The target is a DUF3617 domain-containing protein from Aurantiacibacter.

Target sequence: MDERVLIARADTLPRPQPGLYRTTNTLVSFAMADPGPADEAFARENLRTGIESQGEHCITAAQAARGYRPMLEAMNEDQCRFDRFDVDGERAAAEIDCGQQGAATMQIAMTMTARATSSRMESRVVQTGPDVPGQRLELVRLTESERIGECPAPAPPQAAAPG

Starting nanobody, numbered sequentially along the chain: QVQLVEYGGGSVQAGGYLRLSCVASGSTISSLGVGWYRQAPGKERELVASISSDGSTNYADSVKGRFTISRDNAKNTVYLQMNSLKPEDTAVYYCAALDVSKLVLFYWGQGTQVTVSS

Backbone model:
């Protein structure tokens, strides 16, 4: 799908209000087809420690004005492309094909609800092929963001050390 | 693309020692989960040791107390120290990495042969 079409559709989503946001990432589910016990344990431990997180970040007025464009630009890079991207009001849905990753293929189905002070994105990732233990794995990741206040004032510029 | 290359395989007598190295390029090893797998002829590939990005380690029961996995971030390398080797440890050893930052990608090295004779 053409990047300009993606951006035009993304621009119809409600933009986030500037402010301080808390973002939480959760591993909702994980499954492998016909896994050995060690393969499942290896993947589960790394998925848990690598996906599950909580952090805070500031969205400035300039960043808010760009809406979700930066996210689409990053995802449309390299070997991933959008096969579908639909926006209806506060809701978006996408299907993304990331092609060959070694001897595996990766496909992502994403749904999102975007509001002025919150967002919720659910991503279903499926990988298949001989390099994938059990030849197929699937996970569901949930990303939730909520505005929790104002951005902190910028720290004063720090004087150059050997000024 | 992450690339993994194994070093350190070879032939040793039972009771001997080997240290395998898994050198990564294309990504920082500290952001990856890394596992050592082995596959003996006619058998399924099995995980023998792993180290997660936070430093947690795990071992198969068959190698506990004999094998040690470790990471050297400065050299972008994960090691498998194999002590008290037995003939049943004979296998091709593979390094594998899991990069969850890029939506769960598995990367595999080409493998290195370890042969333990009685």
């Amino acid at each position: 799908m053409d990047e300009r079409v993606l951006i035009a559709r993304a621009d119809t989503l409600p933009r986030p209000q500037p402010g301080l946001y808390r973002t939480t990432n959760t591993l909702v589910s994980f499954a492998m087809a016909d896994p050995g016990p060690a393969d499942e344990a290896f993947a589960r431990e790394n998925l848990r420690t690598g996906i599950e997180s909580q952090g805070e970040h500031c969205i400035t007025a300039a960043q808010a004005a760009r809406g979700y464009r930066p996210m689409l630009e990053a995802m449309n890079e390299d070997q991933c492309r959008f096969d579908r991207f639909d926006v209806d009001g506060e809701r978006a849905a996408a299907e993304i094909d990331c092609g060959q990753q070694g001897a595996a293929t990766m496909q992502i189905a994403m749904t999102m609800t975007a509001r002025a002070t919150s967002s919720r994105m659910e991503s279903r990732v499926v990988q298949t092929g001989p390099d994938v233990p059990g030849q197929r794995l699937e996970l569901v990741r949930l990303t939730e963001s909520e505005r929790i206040g104002e951005c902190p004032a910028p720290a004063p510029p720090q004087a150059a050390a050997p000024g | 693309q992450v690339q993994l290359v194994e070093y350190g395989g070879g032939s040793v007598q039972a009771g001997g020692y080997l240290r395998l190295s898994c050198v990564a390029s294309g990504s920082t090893i500290s952001s990856l989960g890394v596992g050592w797998y082995r596959q003996a002829p006619g058998k399924e590939r099995e995980l023998v040791a792993s180290i997660s990005s936070d430093g947690s380690t795990n071992y198969a029961d068959s190698v506990k107390g004999r094998f040690t996995i470790s990471r050297d971030n400065a050299k972008n390398t994960v090691y498998l120290q194999m002590n008290s080797l037995k003939p049943e440890d004979t296998a091709v050893y593979y390094c594998a990495a899991l990069d969850v930052s890029k939506l769960v990608l598995f990367y595999w090295g080409q493998g290195t042969q370890v042969t333990v004779s009685s």

The structures and effects described here are all model predictions, and none has been tested experimentally.

Following Ser53Phe and Asp54Asn in CDR2, the complex shows essentially unchanged predicted binding. Phe53 rests against target Thr49 and Gly50 and makes a backbone hydrogen bond to Asn46, while Asn54 removes a negative charge beside target Glu45. Both look sensible, but binder Val104 loses target Leu137, which may offset them. The starting design remains the running best.

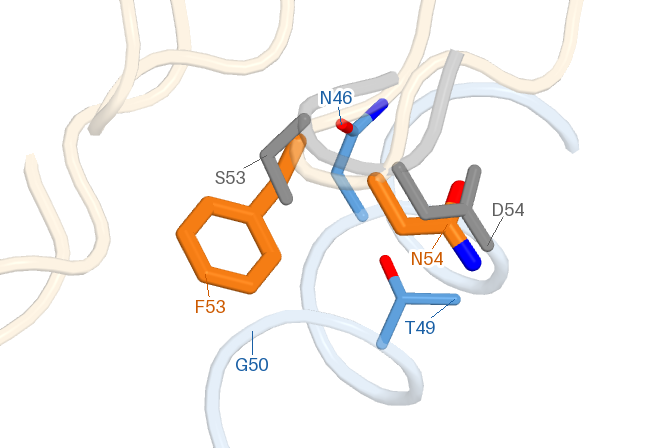
Ser53Phe and Asp54Asn beside target Asn46, Thr49 and Gly50, with old side chains gray, new ones orange and target residues blue. Here and below, any dashes link polar atoms that lie close in one sampled model; the text goes by what most predictions agree on, which may be fewer bonds.

Here's my read on Gly33Arg in CDR1 with Ser52Ala in CDR2: probably a loss in predicted affinity. Both original residues are small and only graze the target helix around Asn46. Arginine may be too bulky there, but the mutant cannot be placed reliably on the target, so no contacts confirm that.

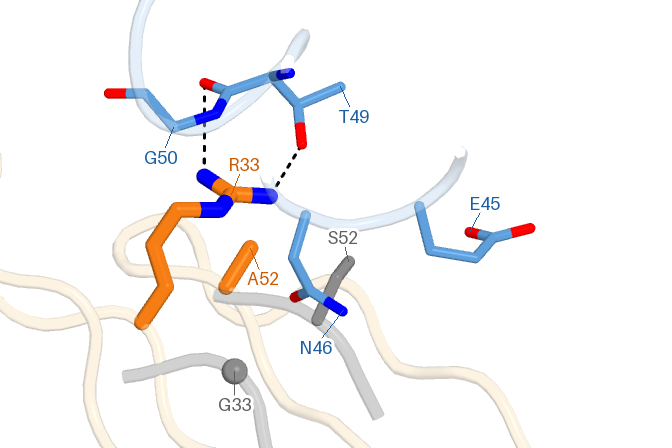
Gly33Arg and Ser52Ala near target Glu45, Asn46, Thr49 and Gly50.

Were the binder to take on Val34Trp in CDR1 and Leu103Phe in CDR3, the expected result would be better binding. Leu103 lies against target Met106 and Ile108; the phenyl ring keeps Met106 and trades Ile108 for Gln101, Ala104 and Thr105. A flat ring plausibly covers these strands better. Trp34 hardly reaches the target, though its share cannot be separated out. Both edits are carried forward.

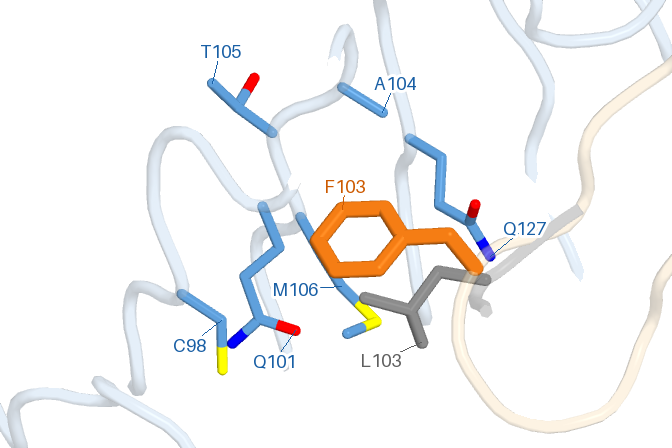
Leu103Phe among target Gln101, Ala104, Thr105 and Met106, with the old binder laid onto the new pose.

Owing to Gly33His and Ser52Ile, the modelled complex weakens sharply. Binder Gly33 skims target Phe42 and Asn46, and Ser52 skims Asn46 and Thr49. With both enlarged, no dependable binding position emerges. I suspect this face needs small residues to approach the helix.

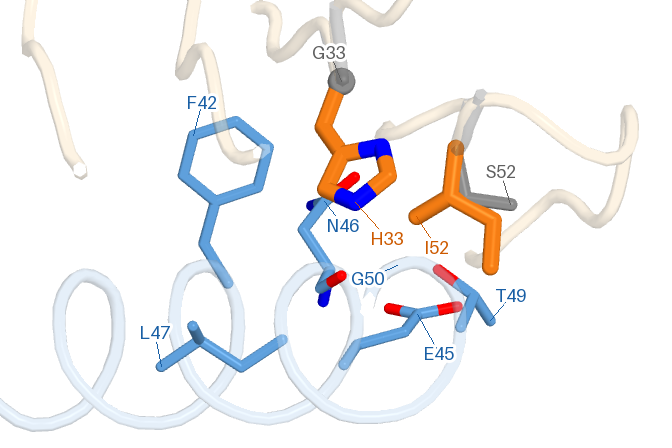
Gly33His and Ser52Ile laid onto the earlier pose, near target Phe42, Asn46 and Thr49.

Grafting Gly35Ala in CDR1 and Val104Thr in CDR3 onto the running best loosens its predicted grip. Val104 sits among target Leu47, Pro133 and Leu137, with a backbone hydrogen bond to Gln127. Threonine would bring a hydroxyl into that greasy patch, and Ala35 could crowd target Phe42. Either might be responsible, and the mutant's placement is too uncertain to tell.

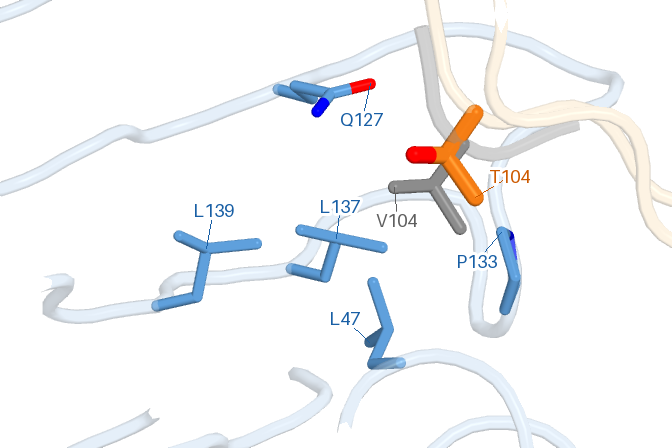
Val104Thr laid onto the earlier pose, among target Leu47, Gln127, Pro133 and Leu137.

Following Trp34Leu in CDR1 and Phe106Trp in CDR3, the complex shows improved predicted binding. Phe106 touches target Asp39, Phe42 and Pro133 and bonds backbone to backbone with Asp131. The larger indole lies against Phe42 and along Asp131, Val132 and Pro133, perhaps bridging helix and loop more fully. Leu34 remains peripheral, and binder Val100 picks up target Asn46. This mutant becomes the running best.

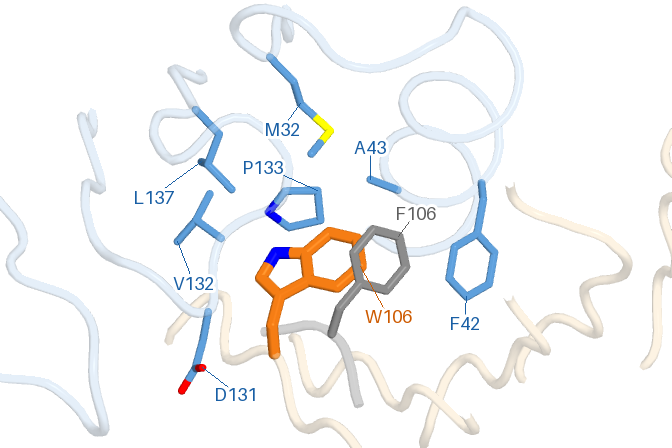
Phe106Trp beside target Phe42, Asp131, Val132 and Pro133.

My read on Leu34Ile with Phe103His is a probable drop in computed affinity. Position 34 only brushes target Phe42 either way. His103 keeps target Gln101 and Met106 but gives up Asp78, which Phe103 reaches in the running best, so the smaller, more polar ring may fill this site less well. Binder Tyr37 and Val100 also stop resting on target Asp39 and Asn46, respectively.

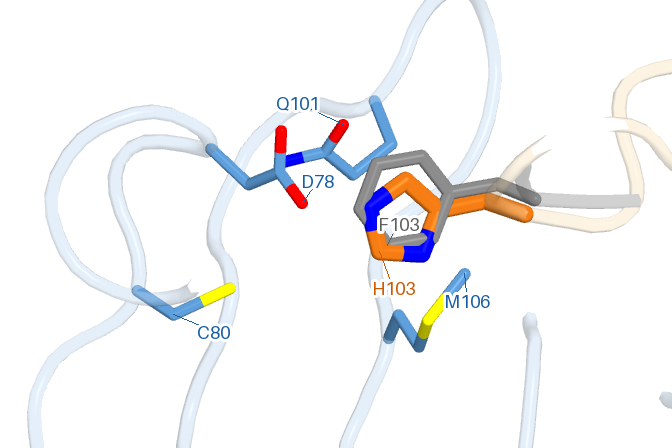
Phe103His near target Asp78, Cys80, Gln101 and Met106.

Were CDR1 to take on Gly33Ser and Leu34Gly, the result would be a large predicted loss of binding. Ser33 gains a hydrogen bond to target Asn46, but the binder moves, losing the packing of Tyr37, Leu98 and Val100 against target Asp39, Ala43 and Asn46. A side chain at 33 may displace the binder, or glycine at 34 may slacken the loop.

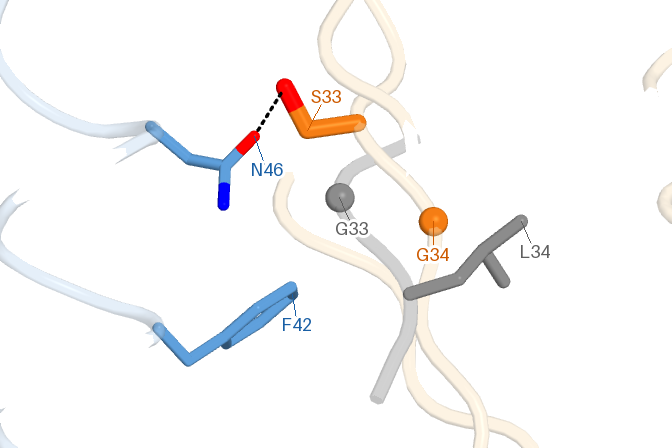
Gly33Ser and Leu34Gly beside target Phe42 and Asn46.

Owing to Phe103Leu and Trp106Phe, which restore the starting CDR3, the complex is predicted to weaken greatly. Leu103 holds target Gln101 and Met106 but not Asp78. Phe106 keeps target Pro133 and finds Leu137, yet no longer lies against Phe42, Asp131 or Val132. This supports the larger aromatics as a pair, without saying which matters more.

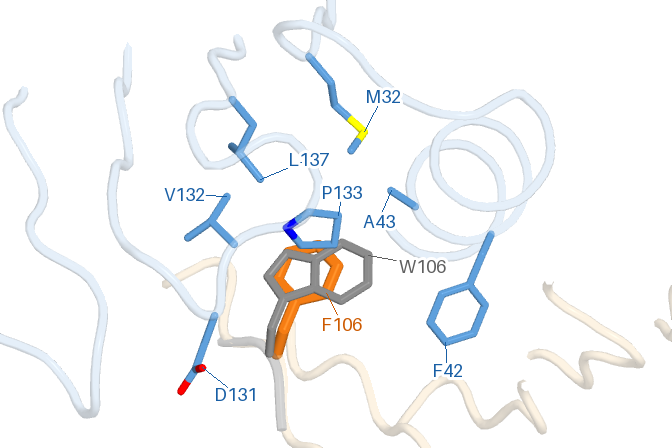
Trp106Phe among target Phe42, Asp131, Val132, Pro133 and Leu137.

Grafting Asp54Asn and Ser56Arg onto CDR2 improves the running best's modelled grip. Asp54 sits near target Glu45, acid against acid; neutral Asn54 settles on Thr49. Arg56, replacing a serine with no lasting contact, forms a salt bridge with target Glu45, although Arg48 is close by. Binder Lys102 also swaps its salt bridge with target Asp78 for a hydrogen bond to that residue's backbone, and engages Met106 and Gln127. Since Asp54Asn brought no net gain alongside Ser53Phe, I suspect the arginine matters, but it is never tested alone. Both edits are kept.

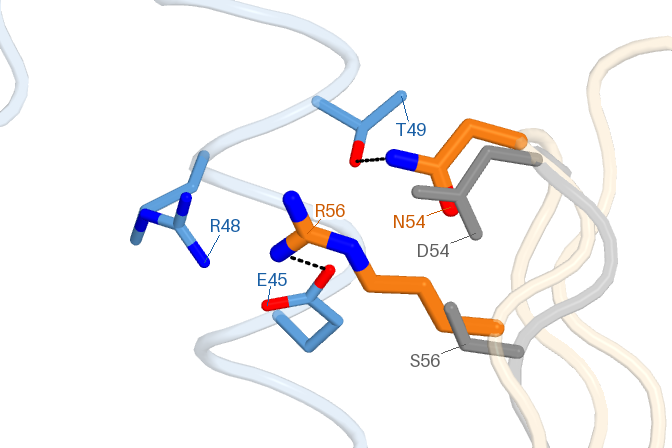
Asp54Asn and Ser56Arg beside target Glu45, Arg48 and Thr49.

Following Val100Thr and Leu105Arg in CDR3, the complex shows impaired predicted binding. Thr100 keeps target Leu47 but leaves Asn46 for Gly50 and Ile51, hydrogen bonding to the Gly50 backbone. Arg105 forfeits leucine's contacts with target Gln101 and Asp131. The binder shifts, losing packing on target Asp39 and Ala43, and the new contacts apparently do not compensate.

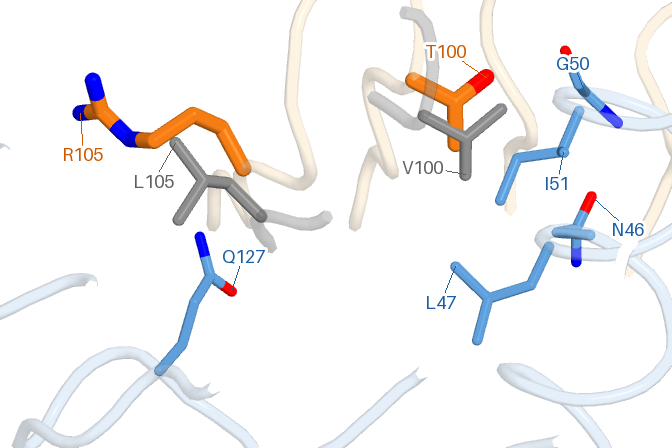
Val100Thr and Leu105Arg near target Leu47, Gly50, Ile51 and Gln127, with the old binder laid onto the new pose.

Here's my read on Thr28Pro in CDR1 with Val100Thr: probably a large loss in predicted affinity. Thr100 again trades target Asn46 for Gly50, the binder moves, and its Ser53 loses a backbone hydrogen bond to Asn46. Position 28 makes no stable contact before or after, so any effect of proline is presumably through loop shape.

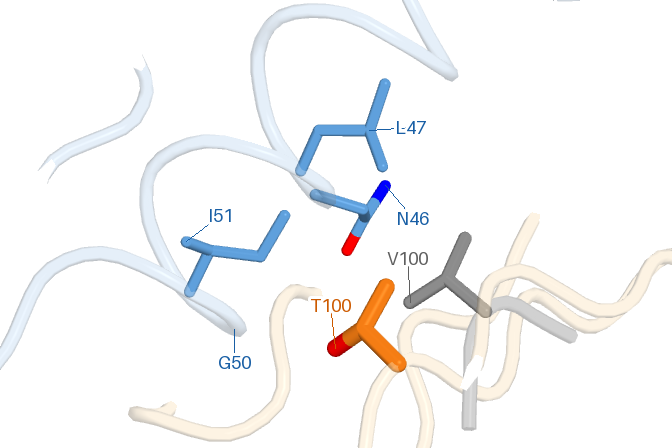
Val100Thr beside target Asn46, Leu47, Gly50 and Ile51.

Were the binder to take on Ser53Ile and Val100Thr, the expected result would be weaker binding. Ile53 preserves the backbone bond to target Asn46, but Thr100 retains only Leu47. Binder Lys102 returns to its salt bridge with target Asp78 and leaves Met106. Every mutant carrying Thr100 loses that position's Asn46 contact, which hints that nonpolar valine suits the helix better.

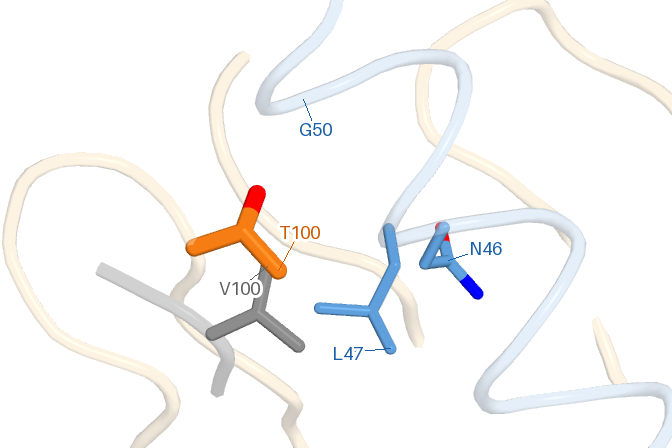
Val100Thr near target Asn46, Leu47 and Gly50.

Owing to Lys102Gly and Leu105Arg in CDR3, the computed complex weakens markedly. Gly102 loses lysine's ties to target Asp78, Met106 and Gln127. Arg105 gains a salt bridge with target Asp78 and a hydrogen bond to Gln101, but the binder repositions and sheds helix contacts at Asp39, Ala43 and Asn46. A new charge pair evidently does not ensure a better fit.

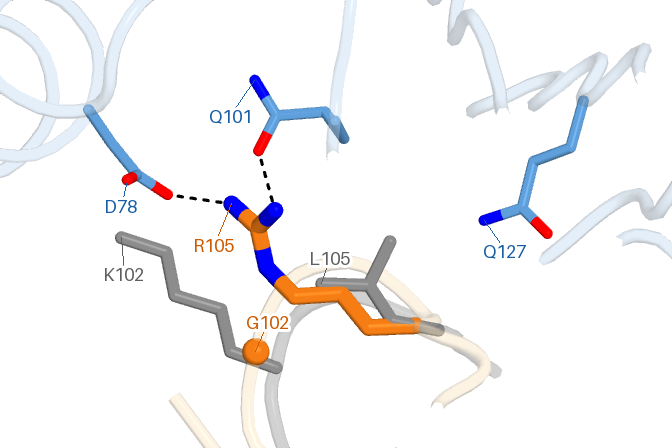
Leu105Arg and Lys102Gly near target Asp78, Gln101 and Gln127, with the old binder laid onto the new pose.

Grafting Ser53Ile and Lys102Gly onto the running best loosens its predicted grip. Ile53 adds packing against target Asn46 and Thr49, but Gly102 merely grazes Arg141. The binder shifts, and its Phe103 slips off target Gln100 and Ala104 toward Cys80. I infer that Lys102 helps hold CDR3 in register.

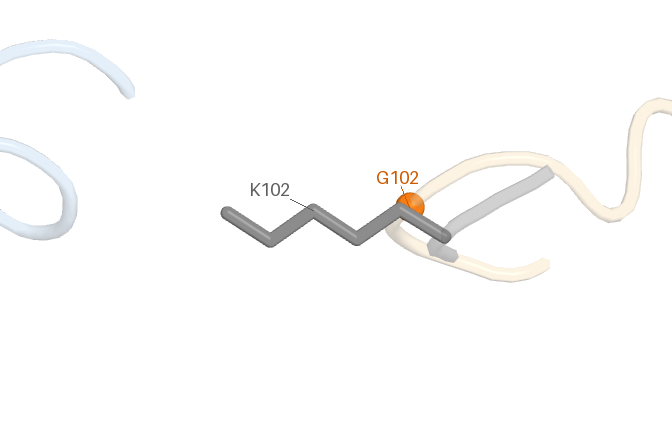
Lys102Gly with the old binder laid onto the new pose and no target residue close enough to draw.

Following Ser50Asp in CDR2 and Tyr107Asn in CDR3, the complex shows severely impaired predicted binding. Asp50 meets target Phe42 as serine does, but burying a carboxylate against that ring is likely costly. Asn107 loses tyrosine's hydrogen bond to target Gln101, probably for lack of reach. The binder also moves, and either edit could be the cause.

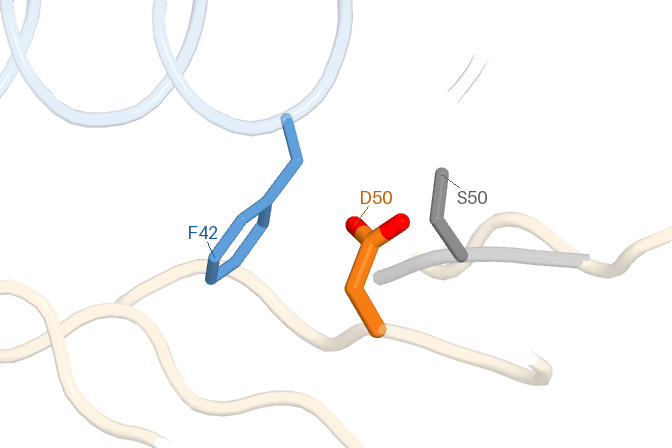
Ser50Asp beside target Phe42.

The best design overall carries Val34Leu, Asp54Asn, Ser56Arg, Leu103Phe and Phe106Trp. It is predicted to bind far better than the start, with moderate confidence in the modelled interface.

Final sequence: QVQLVEYGGGSVQAGGYLRLSCVASGSTISSLGLGWYRQAPGKERELVASISSNGRTNYADSVKGRFTISRDNAKNTVYLQMNSLKPEDTAVYYCAALDVSKFVLWYWGQGTQVTVSS

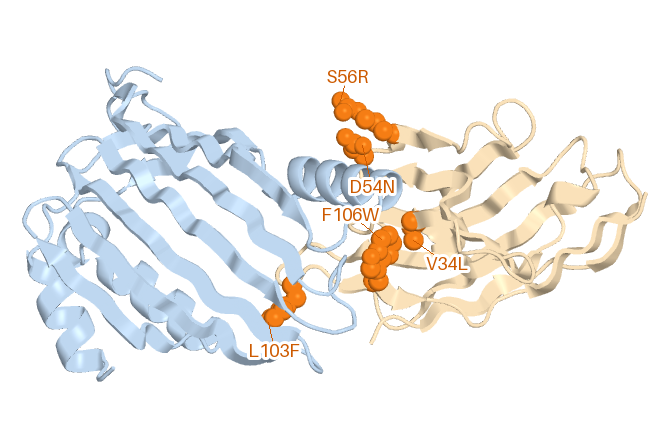
The whole final complex, with the target pale blue, the binder pale orange and side chains that differ from the start as orange spheres.

The predictions favor a largely hydrophobic CDR3 with big aromatics: Phe103 on the target strands around Gln101 and Met106, and Trp106 between target Phe42 and Pro133. Aliphatic Leu98 and Val100 cover the target helix, Val104 meets Pro133 and Leu137, and Leu105 meets Gln101 and Asp131. Around these, the binder's Lys102, Tyr107 and framework Tyr37 hydrogen bond to the target's Asp78 backbone, Gln101 and Asp39, respectively. Facing target Glu45, the favored CDR2 is neutral at 54 and positive at 56.

Because the edits come in pairs, the cautions are tentative. The predictions argue against enlarging binder Gly33, putting polar or charged side chains at 100, 103, 104 or 105, placing an acid against target Phe42, and shortening binder Lys102 or Tyr107. They also disfavor a new hydrogen bond or salt bridge that comes at the cost of the binder's seating on the target helix.